The target is a bacterial hydrogenase formation chaperone of the HypC/HybG/HupF family: MCLAIPAKIAQLDGDGMATVDILGVTRSVSIDLTPQAGVGDFVLVHAGFAIEVVDPDYAQETIDLIKEFPDLAGDELPAATA

The starting design is a 68-residue minibinder: SEEPAEIVREAVREVLSSGDPTDPREAVAIVREYVEERVPDDPELRKRAIRLATPVVLTIFILRAERQ

The predicted pose of the binder on its target:
């Protein structure tokens, strides 16, 4: 079983890198393992790599559940005052 | 019948209340143990609940790590 999280590709950065979006938080990941991935695709991310392009319905179901926890959900990103 | 999403909500709350682990592998282990005790007699529901809960918990820990 793979420890991976869903993320949406926001932009392709060149040299096999992409910027992905996880509920308003962006991260740089390698797409060397999923070279077909493009902007708007959902990928599973593990250890800084996109490892699979995934079904948008599965990704959205996961995202919807995460949004039920408002401290983490993206409308109110964690503030510096933690 | 019971929905996987409710079990996922319970599992996430269990992780957050269980000493607030900093290692995502420990968090996933808590999820798995919770679901196995919660759903002892329905392997299909157990699989679906674990499948949904795992990325939710990992995403929470990734986002929390970004604040540090």
């Amino acid at each position: 079983m793979c420890l991976a999280i869903p993320a949406k590709i926001a932009q392709l950065d060149g040299d096999g890198m992409a910027t992905v979006d996880i509920l308003g938080v962006t991260r740089s990941v390698s797409i060397d393992l999923t070279p077909q991935a493009g902007v708007g695709d959902f990928v599973l991310v593990h250890a800084g790599f996109a490892i699979e392009v995934v079904d948008p319905d599965y990704a959205q179901e996961t995202i919807d559940l995460i949004k039920e926890f408002p401290d983490l959900a993206g409308d109110e990103l964690p503030a510096a005052t933690a | 019948s019971e929905e996987p999403a409710e079990i996922v909500r319970e599992a996430v709350r269990e992780v957050l209340s269980s000493g607030d682990p900093t290692d995502p592998r420990e968090a996933v282990a808590i999820v798995r143990e919770y679901v196995e005790e919660r759903v002892p007699d329905d392997p299909e529901l157990r699989k679906r609940a674990i499948r949904l809960a795992t990325p939710v918990v990992l995403t929470i820990f990734i986002l929390r790590a970004e604040r540090q």

The site combines the target's N-terminal residues, strand residues including Ile22, Val25 and Arg27, and a mostly helical stretch from Tyr58 to Ala73. The binder meets it with helices 1 and 3.

All structures and outcomes here are computed predictions, not measurements. Each round mutates the incumbent, the best binder so far.

Problem 1. Binder Arg25 grazes target Leu3, while Glu66 touches target Val25 and forms a salt bridge with Arg27. Is Arg25Glu/Glu66Gln a gain, a loss or a wash?

Solution. A predicted wash, so the starting design stays. The binder shifts, Glu25 grazes target Met1, and Gln66 has no lasting contact. The salt bridge seems dispensable in this setting.

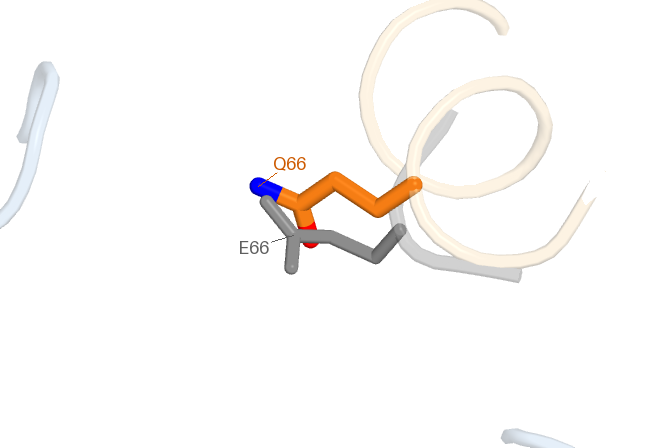
Glu66Gln, with the old binder overlaid on the new pose: old side chain gray, new one orange, and target residues, blue in close-ups, too distant to draw. These views use one predicted model apiece and draw its polar contacts as dashes; only those that persist from model to model count as bonds in the text.

Problem 2. Binder Val12 rests against target Phe69, and Ile60 against target Leu72. Val12Ala/Ile60Phe: keep or toss?

Solution. Toss; predicted binding worsens greatly. The binder cannot be placed reliably. Shrinking one hydrophobic side chain while enlarging another may spoil the fit.

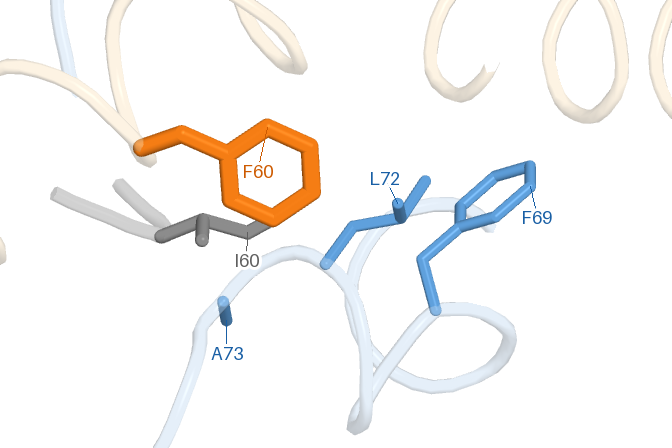
Ile60Phe with target Phe69, Leu72 and Ala73.

Problem 3. Binder Arg9 pairs with target Glu68 and touches Phe69; Leu63 meets target Ile22 and Val25. Should we worry about Arg9Met/Leu63Ile?

Solution. Yes, binding is predicted to worsen. No trustworthy pose emerges, so the lost charge and isoleucine's different branching are only suspects.

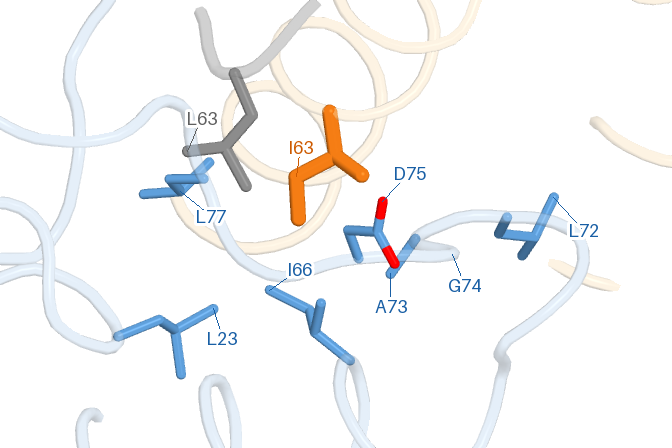
Leu63Ile amid target residues including Leu23, Ile66 and Ala73.

Problem 4. Binder Leu52, on helix 3, lies against target Glu61 and Leu65, and Glu66 pairs with target Arg27. Any binding benefit from Leu52Arg/Glu66Gln?

Solution. None; it is a large predicted liability, and the placement is uncertain. Since Gln66 is tolerated in round 1, suspicion falls on the long, charged arginine.

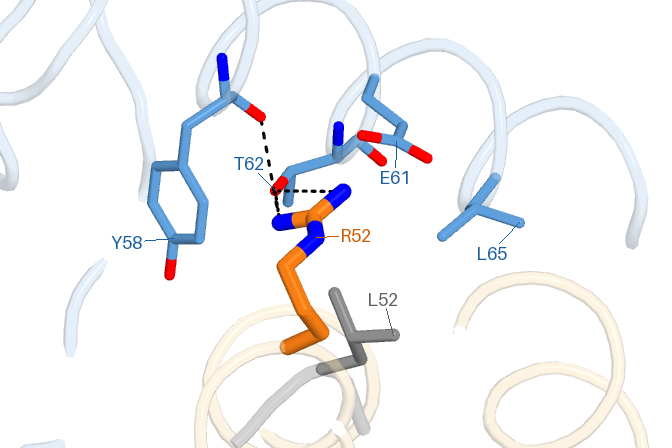
Leu52Arg with target Tyr58, Glu61, Thr62 and Leu65.

Problem 5. Binder Val56 nestles among target Thr62, Leu65 and Ile66; Leu58 covers target Leu3 and Ala4. A quick check on Val56Tyr/Leu58Met: gain, loss or wash?

Solution. A large predicted loss, without a dependable pose. Tyrosine may be too big for valine's niche, though methionine could contribute.

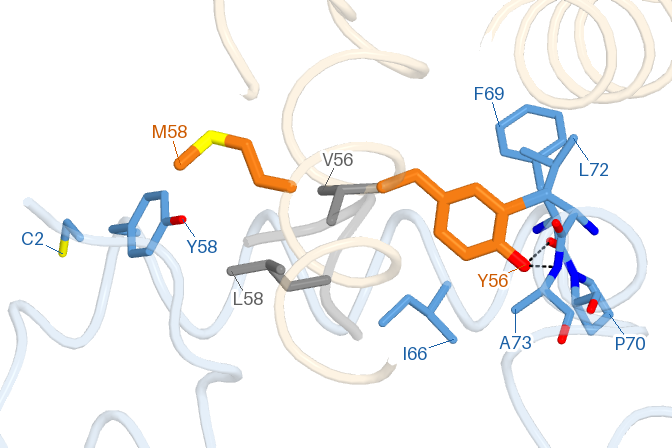
Val56Tyr/Leu58Met with target residues including Tyr58, Ile66 and Phe69.

Problem 6. On helix 3, binder Leu58 contacts target Leu3 and Ala4, and Ile62 contacts target Ile5. Keep or toss Leu58Thr/Ile62Phe?

Solution. Keep; predicted binding improves greatly, making this the incumbent. Thr58 touches target Leu3 and Ile5, while Phe62 spans target Ile5, Ile22 and Val25. The ring plausibly covers this hydrophobic patch more fully, though neither mutation is tested alone.

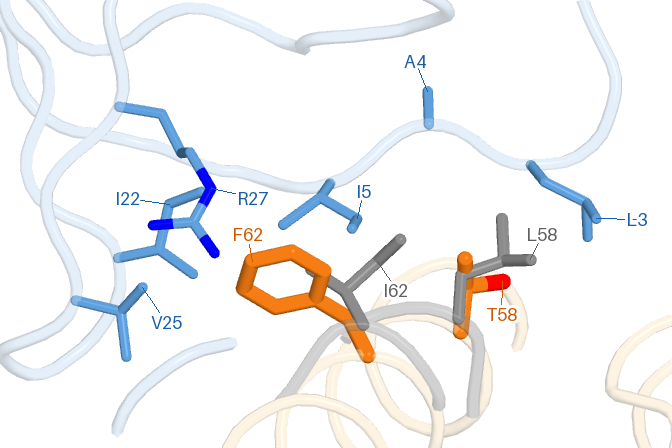
Leu58Thr/Ile62Phe with target residues including Leu3, Ile5, Ile22 and Val25.

Problem 7. Binder Pro24, on helix 2, now touches target Leu3, and Ile60 touches target Leu72. Might Pro24Gly/Ile60Arg wreck binding?

Solution. Yes, binding is predicted to worsen sharply. Gly24 loses contact, Arg60 hydrogen-bonds to the backbone of target Leu72, and in the shifted pose binder Phe62 leaves target Val25. A hydrogen bond may not repay putting charge in hydrophobic surroundings, and glycine may loosen the helix.

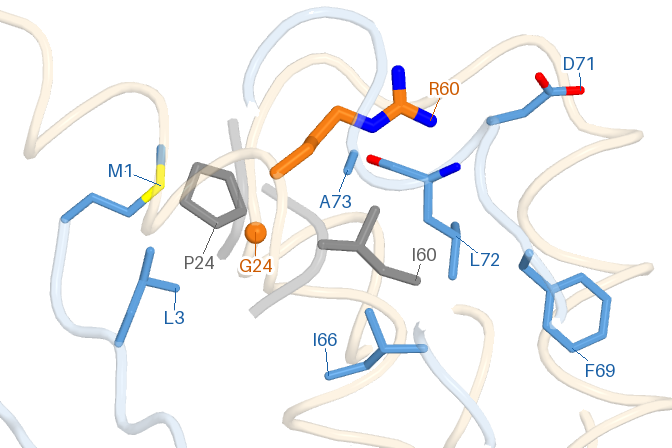
Pro24Gly/Ile60Arg with target residues including Leu3, Leu72 and Ala73.

Problem 8. Binder Arg51 leans on target Tyr58 and makes a backbone hydrogen bond to it; Glu66 pairs with target Arg27. Does Arg51Trp/Glu66Gln offer any benefit?

Solution. None; it is a predicted liability. Trp51 keeps those contacts and adds target Met1, while Gln66 trades the salt bridge for a hydrogen bond. That trade may cost something, but round 1 cautions against blaming it alone.

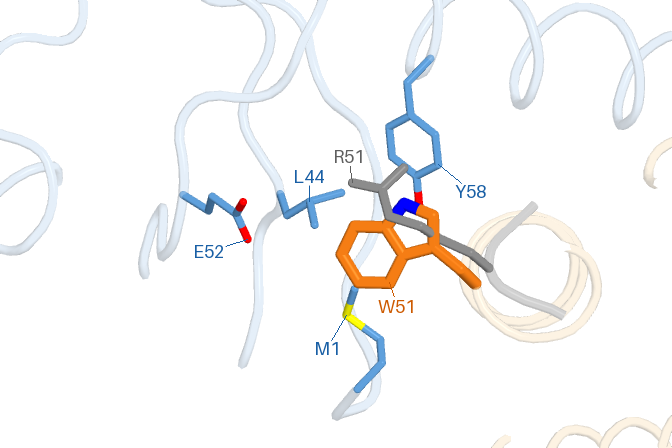
Arg51Trp with target Met1, Leu44, Glu52 and Tyr58.

Problem 9. Binder Ser17, on helix 1, has no persistent target contact; Pro55, within helix 3, touches target Thr62. Is Ser17Gly/Pro55Leu a gain, a loss or a wash?

Solution. A predicted gain, and the new incumbent. Leu55 reaches target Leu44, Tyr58 and Thr62, Gly17 brushes target Leu72, and binder Arg51 gains a salt bridge to target Glu52. Leucine probably adds hydrophobic burial and regularizes the helix, though glycine's share is unknown.

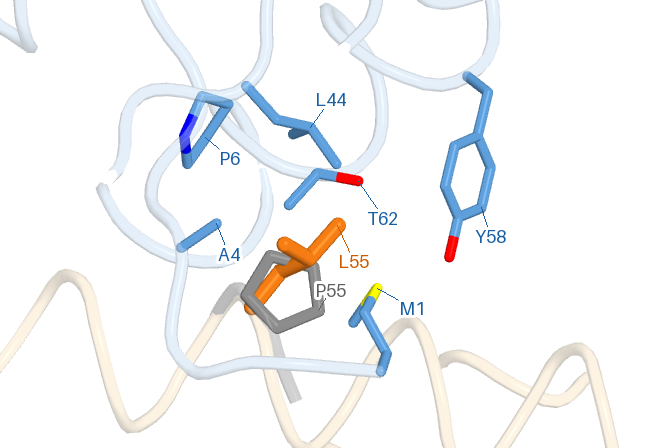
Pro55Leu with target residues including Leu44, Tyr58 and Thr62.

Problem 10. Binder Leu55 sits against target Leu44, Tyr58 and Thr62, and Thr58 against target Leu3 and Ile5. Leu55Ile/Thr58Ala: keep or toss?

Solution. Either; predicted binding is about the same, and the incumbent stays. Ile55 adds target Pro6, while Ala58 gives up target Ile5. The effects may be small or may cancel.

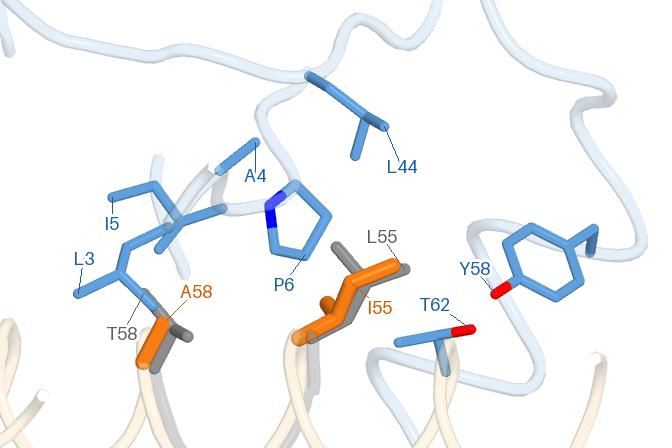
Leu55Ile/Thr58Ala with target residues including Leu3, Ile5, Pro6 and Leu44.

Problem 11. Binder Leu52 touches target Thr62 and Leu65, with a backbone hydrogen bond to Tyr58; Thr59 meets target Pro6 and Ile66. Is Leu52Gln/Thr59Gly cause for worry?

Solution. No, it is predicted to enhance binding and becomes the incumbent. Gln52 retains leucine's contacts and adds hydrogen bonds to target Glu61 and Thr62. Gly59 only skims target Ile5, Leu23 and Ile66. The amide seems suited to this partly polar spot, and glycine may let the helix settle closer.

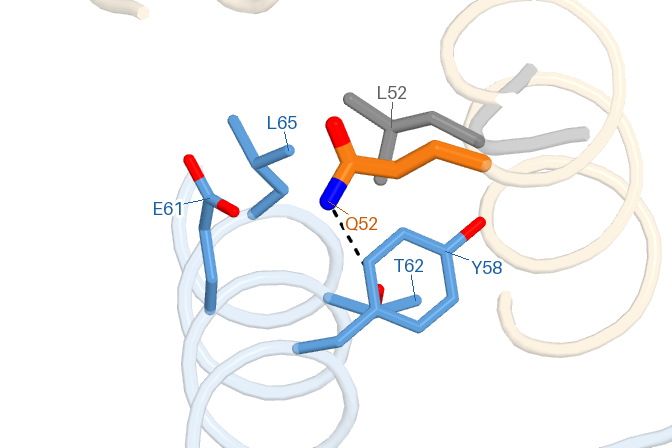
Leu52Gln with target Tyr58, Glu61, Thr62 and Leu65.

Problem 12. Binder Thr58 now contacts target Leu3, Ala4 and Ile5; Glu66 still engages target Val25 and Arg27. Any benefit from Thr58Ile/Glu66Asp?

Solution. None; binding is expected to suffer. Asp66 preserves the salt bridge, but binder Ile58 and Leu55 lose target Ala4, and binder Val28 loses target Leu3. Extra bulk at 58 may disturb packing around the target's N-terminus.

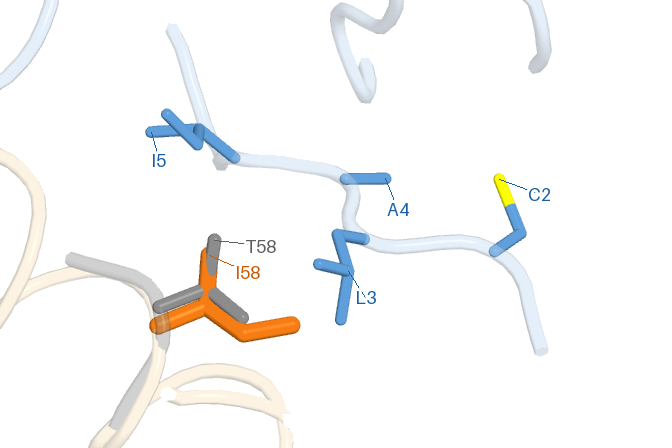
Thr58Ile with target Cys2, Leu3, Ala4 and Ile5.

Problem 13. Binder Arg13 touches target Phe69 and pairs with Asp71; Leu63 now meets target Leu23 and Ala73. Arg13Leu/Leu63Val: gain, loss or wash?

Solution. A predicted loss. Leu13 keeps target Phe69 but cannot form the salt bridge, and the shorter Val63 misses target Ala73. Either could explain the decline.

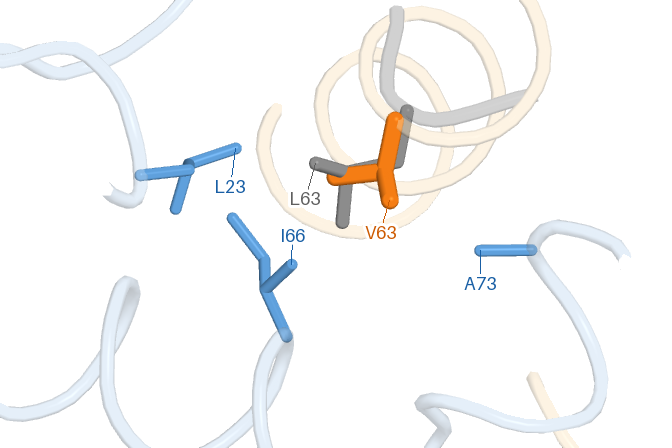
Leu63Val with target Leu23, Ile66 and Ala73.

Problem 14. Binder Thr54 grazes target Cys2, and Arg67, near the binder's end, pairs with target Asp75. Keep or toss Thr54Phe/Arg67Asp?

Solution. Toss; modelled binding worsens. Phe54 rests on target Met1, but Asp67 puts negative charge beside target Asp75. Turning attraction into repulsion probably outweighs the added packing.

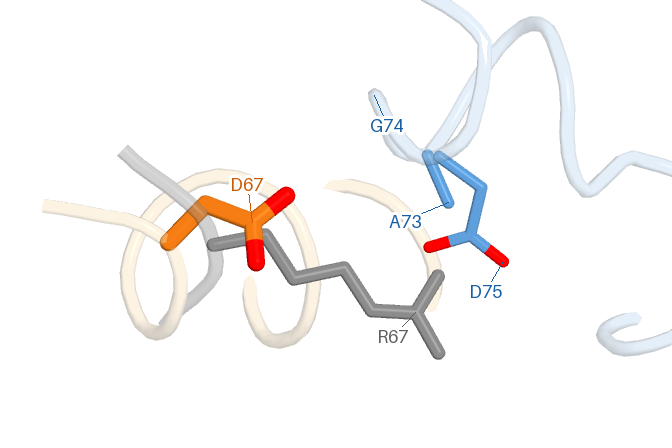
Arg67Asp with target Ala73, Gly74 and Asp75.

Problem 15. Binder Arg9 lies along target Leu65 and Phe69 and pairs with Glu68; Gly59 skims target Ile5, Leu23 and Ile66. Should Arg9His/Gly59Asn concern us?

Solution. Yes, predicted binding falls steeply. His9 hydrogen-bonds to target Glu68 but loses the salt bridge and Leu65. Asn59 meets target Pro6 and Ile66, while binder Arg25 and Val28 leave target Leu3. Weaker charge pairing and crowding at 59 may both matter.

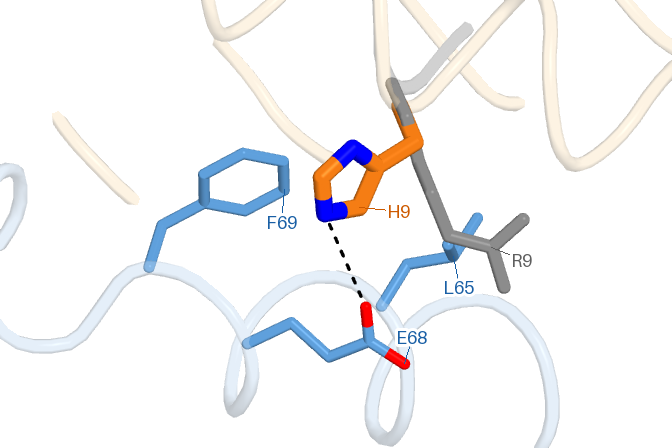
Arg9His with target Leu65, Glu68 and Phe69.

Problem 16. On helix 2, binder Pro24 touches target Leu3, while Ile30 has no regular target contact. Any binding benefit from Pro24Ala/Ile30Met?

Solution. Yes, a predicted benefit, and this becomes the incumbent. Ala24 only brushes target Leu3, and Met30 stays off the interface. Binder Ala5 gains target Leu65, while some contacts with target Tyr58 vanish. These changes do not clearly explain the improvement.

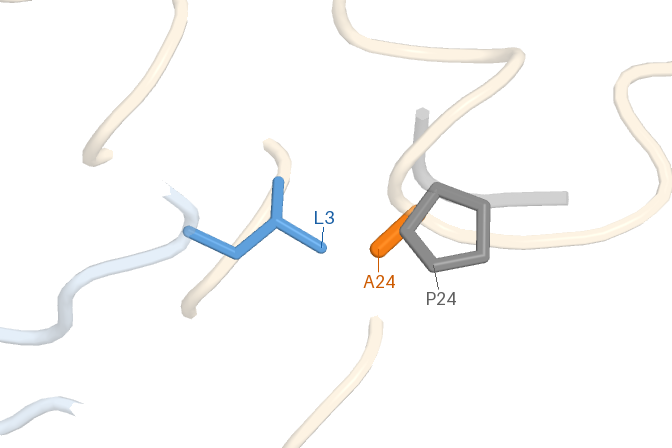
Pro24Ala with target Leu3.

Problem 17. Binder Arg9 engages target Leu65, Glu68 and Phe69, and Val56 sits against target Leu65 and Ile66. Is Arg9Leu/Val56Tyr a gain, a loss or a wash?

Solution. A large predicted loss, with no reliable placement. Lost charge at 9 echoes round 3, and bulk at 56 echoes round 5; either may be responsible.

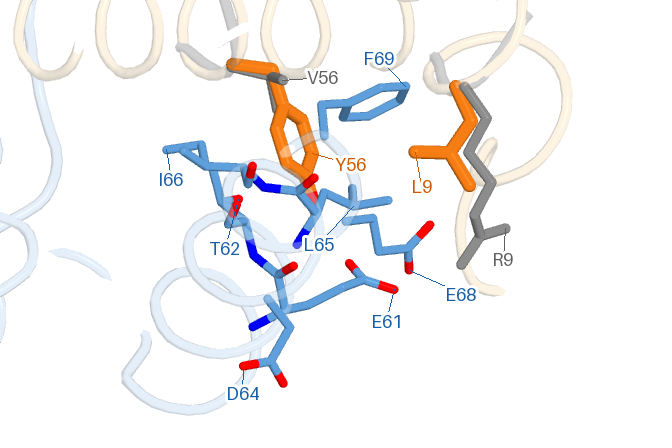
Arg9Leu/Val56Tyr overlaid on the earlier design's pose, with target residues including Leu65, Ile66 and Glu68.

Problem 18. Binder Arg51 pairs with target Glu52, and Val56 contacts target Leu65 and Ile66. Arg51Phe/Val56Leu: keep or toss?

Solution. Toss; predicted binding is far worse. Phe51 touches target Leu44 and Tyr58, and Leu56 adds target Thr62. However, the salt bridge disappears, as does binder Gln52's hydrogen bond to target Thr62. More hydrophobic contact apparently cannot replace those polar pairings.

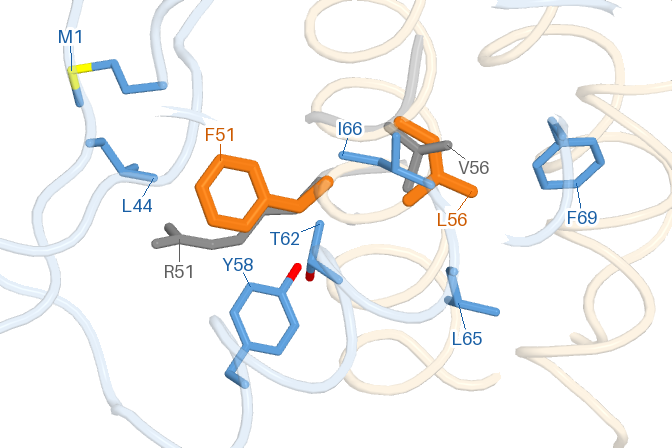
Arg51Phe/Val56Leu with target residues including Leu44, Tyr58, Thr62 and Leu65.

The best design overall comes from round 16 and is predicted to bind far better than the start. It carries Ser17Gly/Pro24Ala/Ile30Met/Leu52Gln/Pro55Leu/Leu58Thr/Thr59Gly/Ile62Phe.

Its sequence is: SEEPAEIVREAVREVLGSGDPTDAREAVAMVREYVEERVPDDPELRKRAIRQATLVVTGIFFLRAERQ

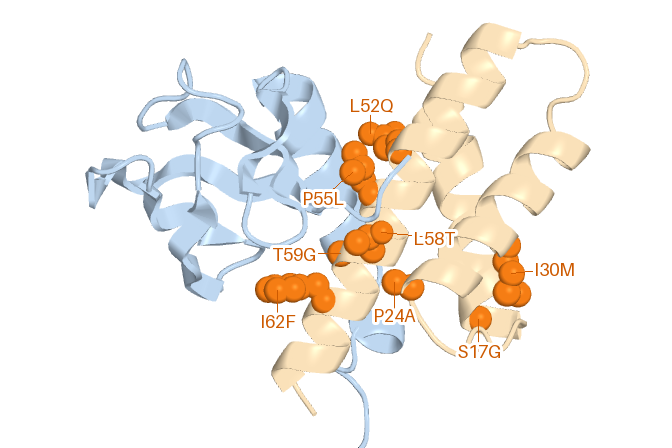
The final complex, with the target pale blue, the binder pale orange, and side chains that differ from the start as orange spheres.

What does this target want? Because mutations come in pairs, individual preferences remain inferences. The predictions favor a hydrophobic face on binder helix 3: an aromatic Phe62 over target Ile5, Ile22 and Val25, leucine or perhaps isoleucine at 55 against target Leu44 and Tyr58, and aliphatic Ile60 and Leu63 near target Ala73. Between these, they favor compact side chains, as in binder Val56, Thr58 and Gly59.

Around that face, they favor matched polar partners: a neutral amide at binder 52 for target Glu61 and Thr62, and arginines at binder 9, 13, 51 and 67 for target Glu68, Asp71, Glu52 and Asp75, respectively. The case for binder Glu66 opposite target Arg27 is less firm. They disfavor replacing those arginines, adding bulk at binder 56, 58 or 59, and placing arginine at 52 or 60, even where a change creates new contacts.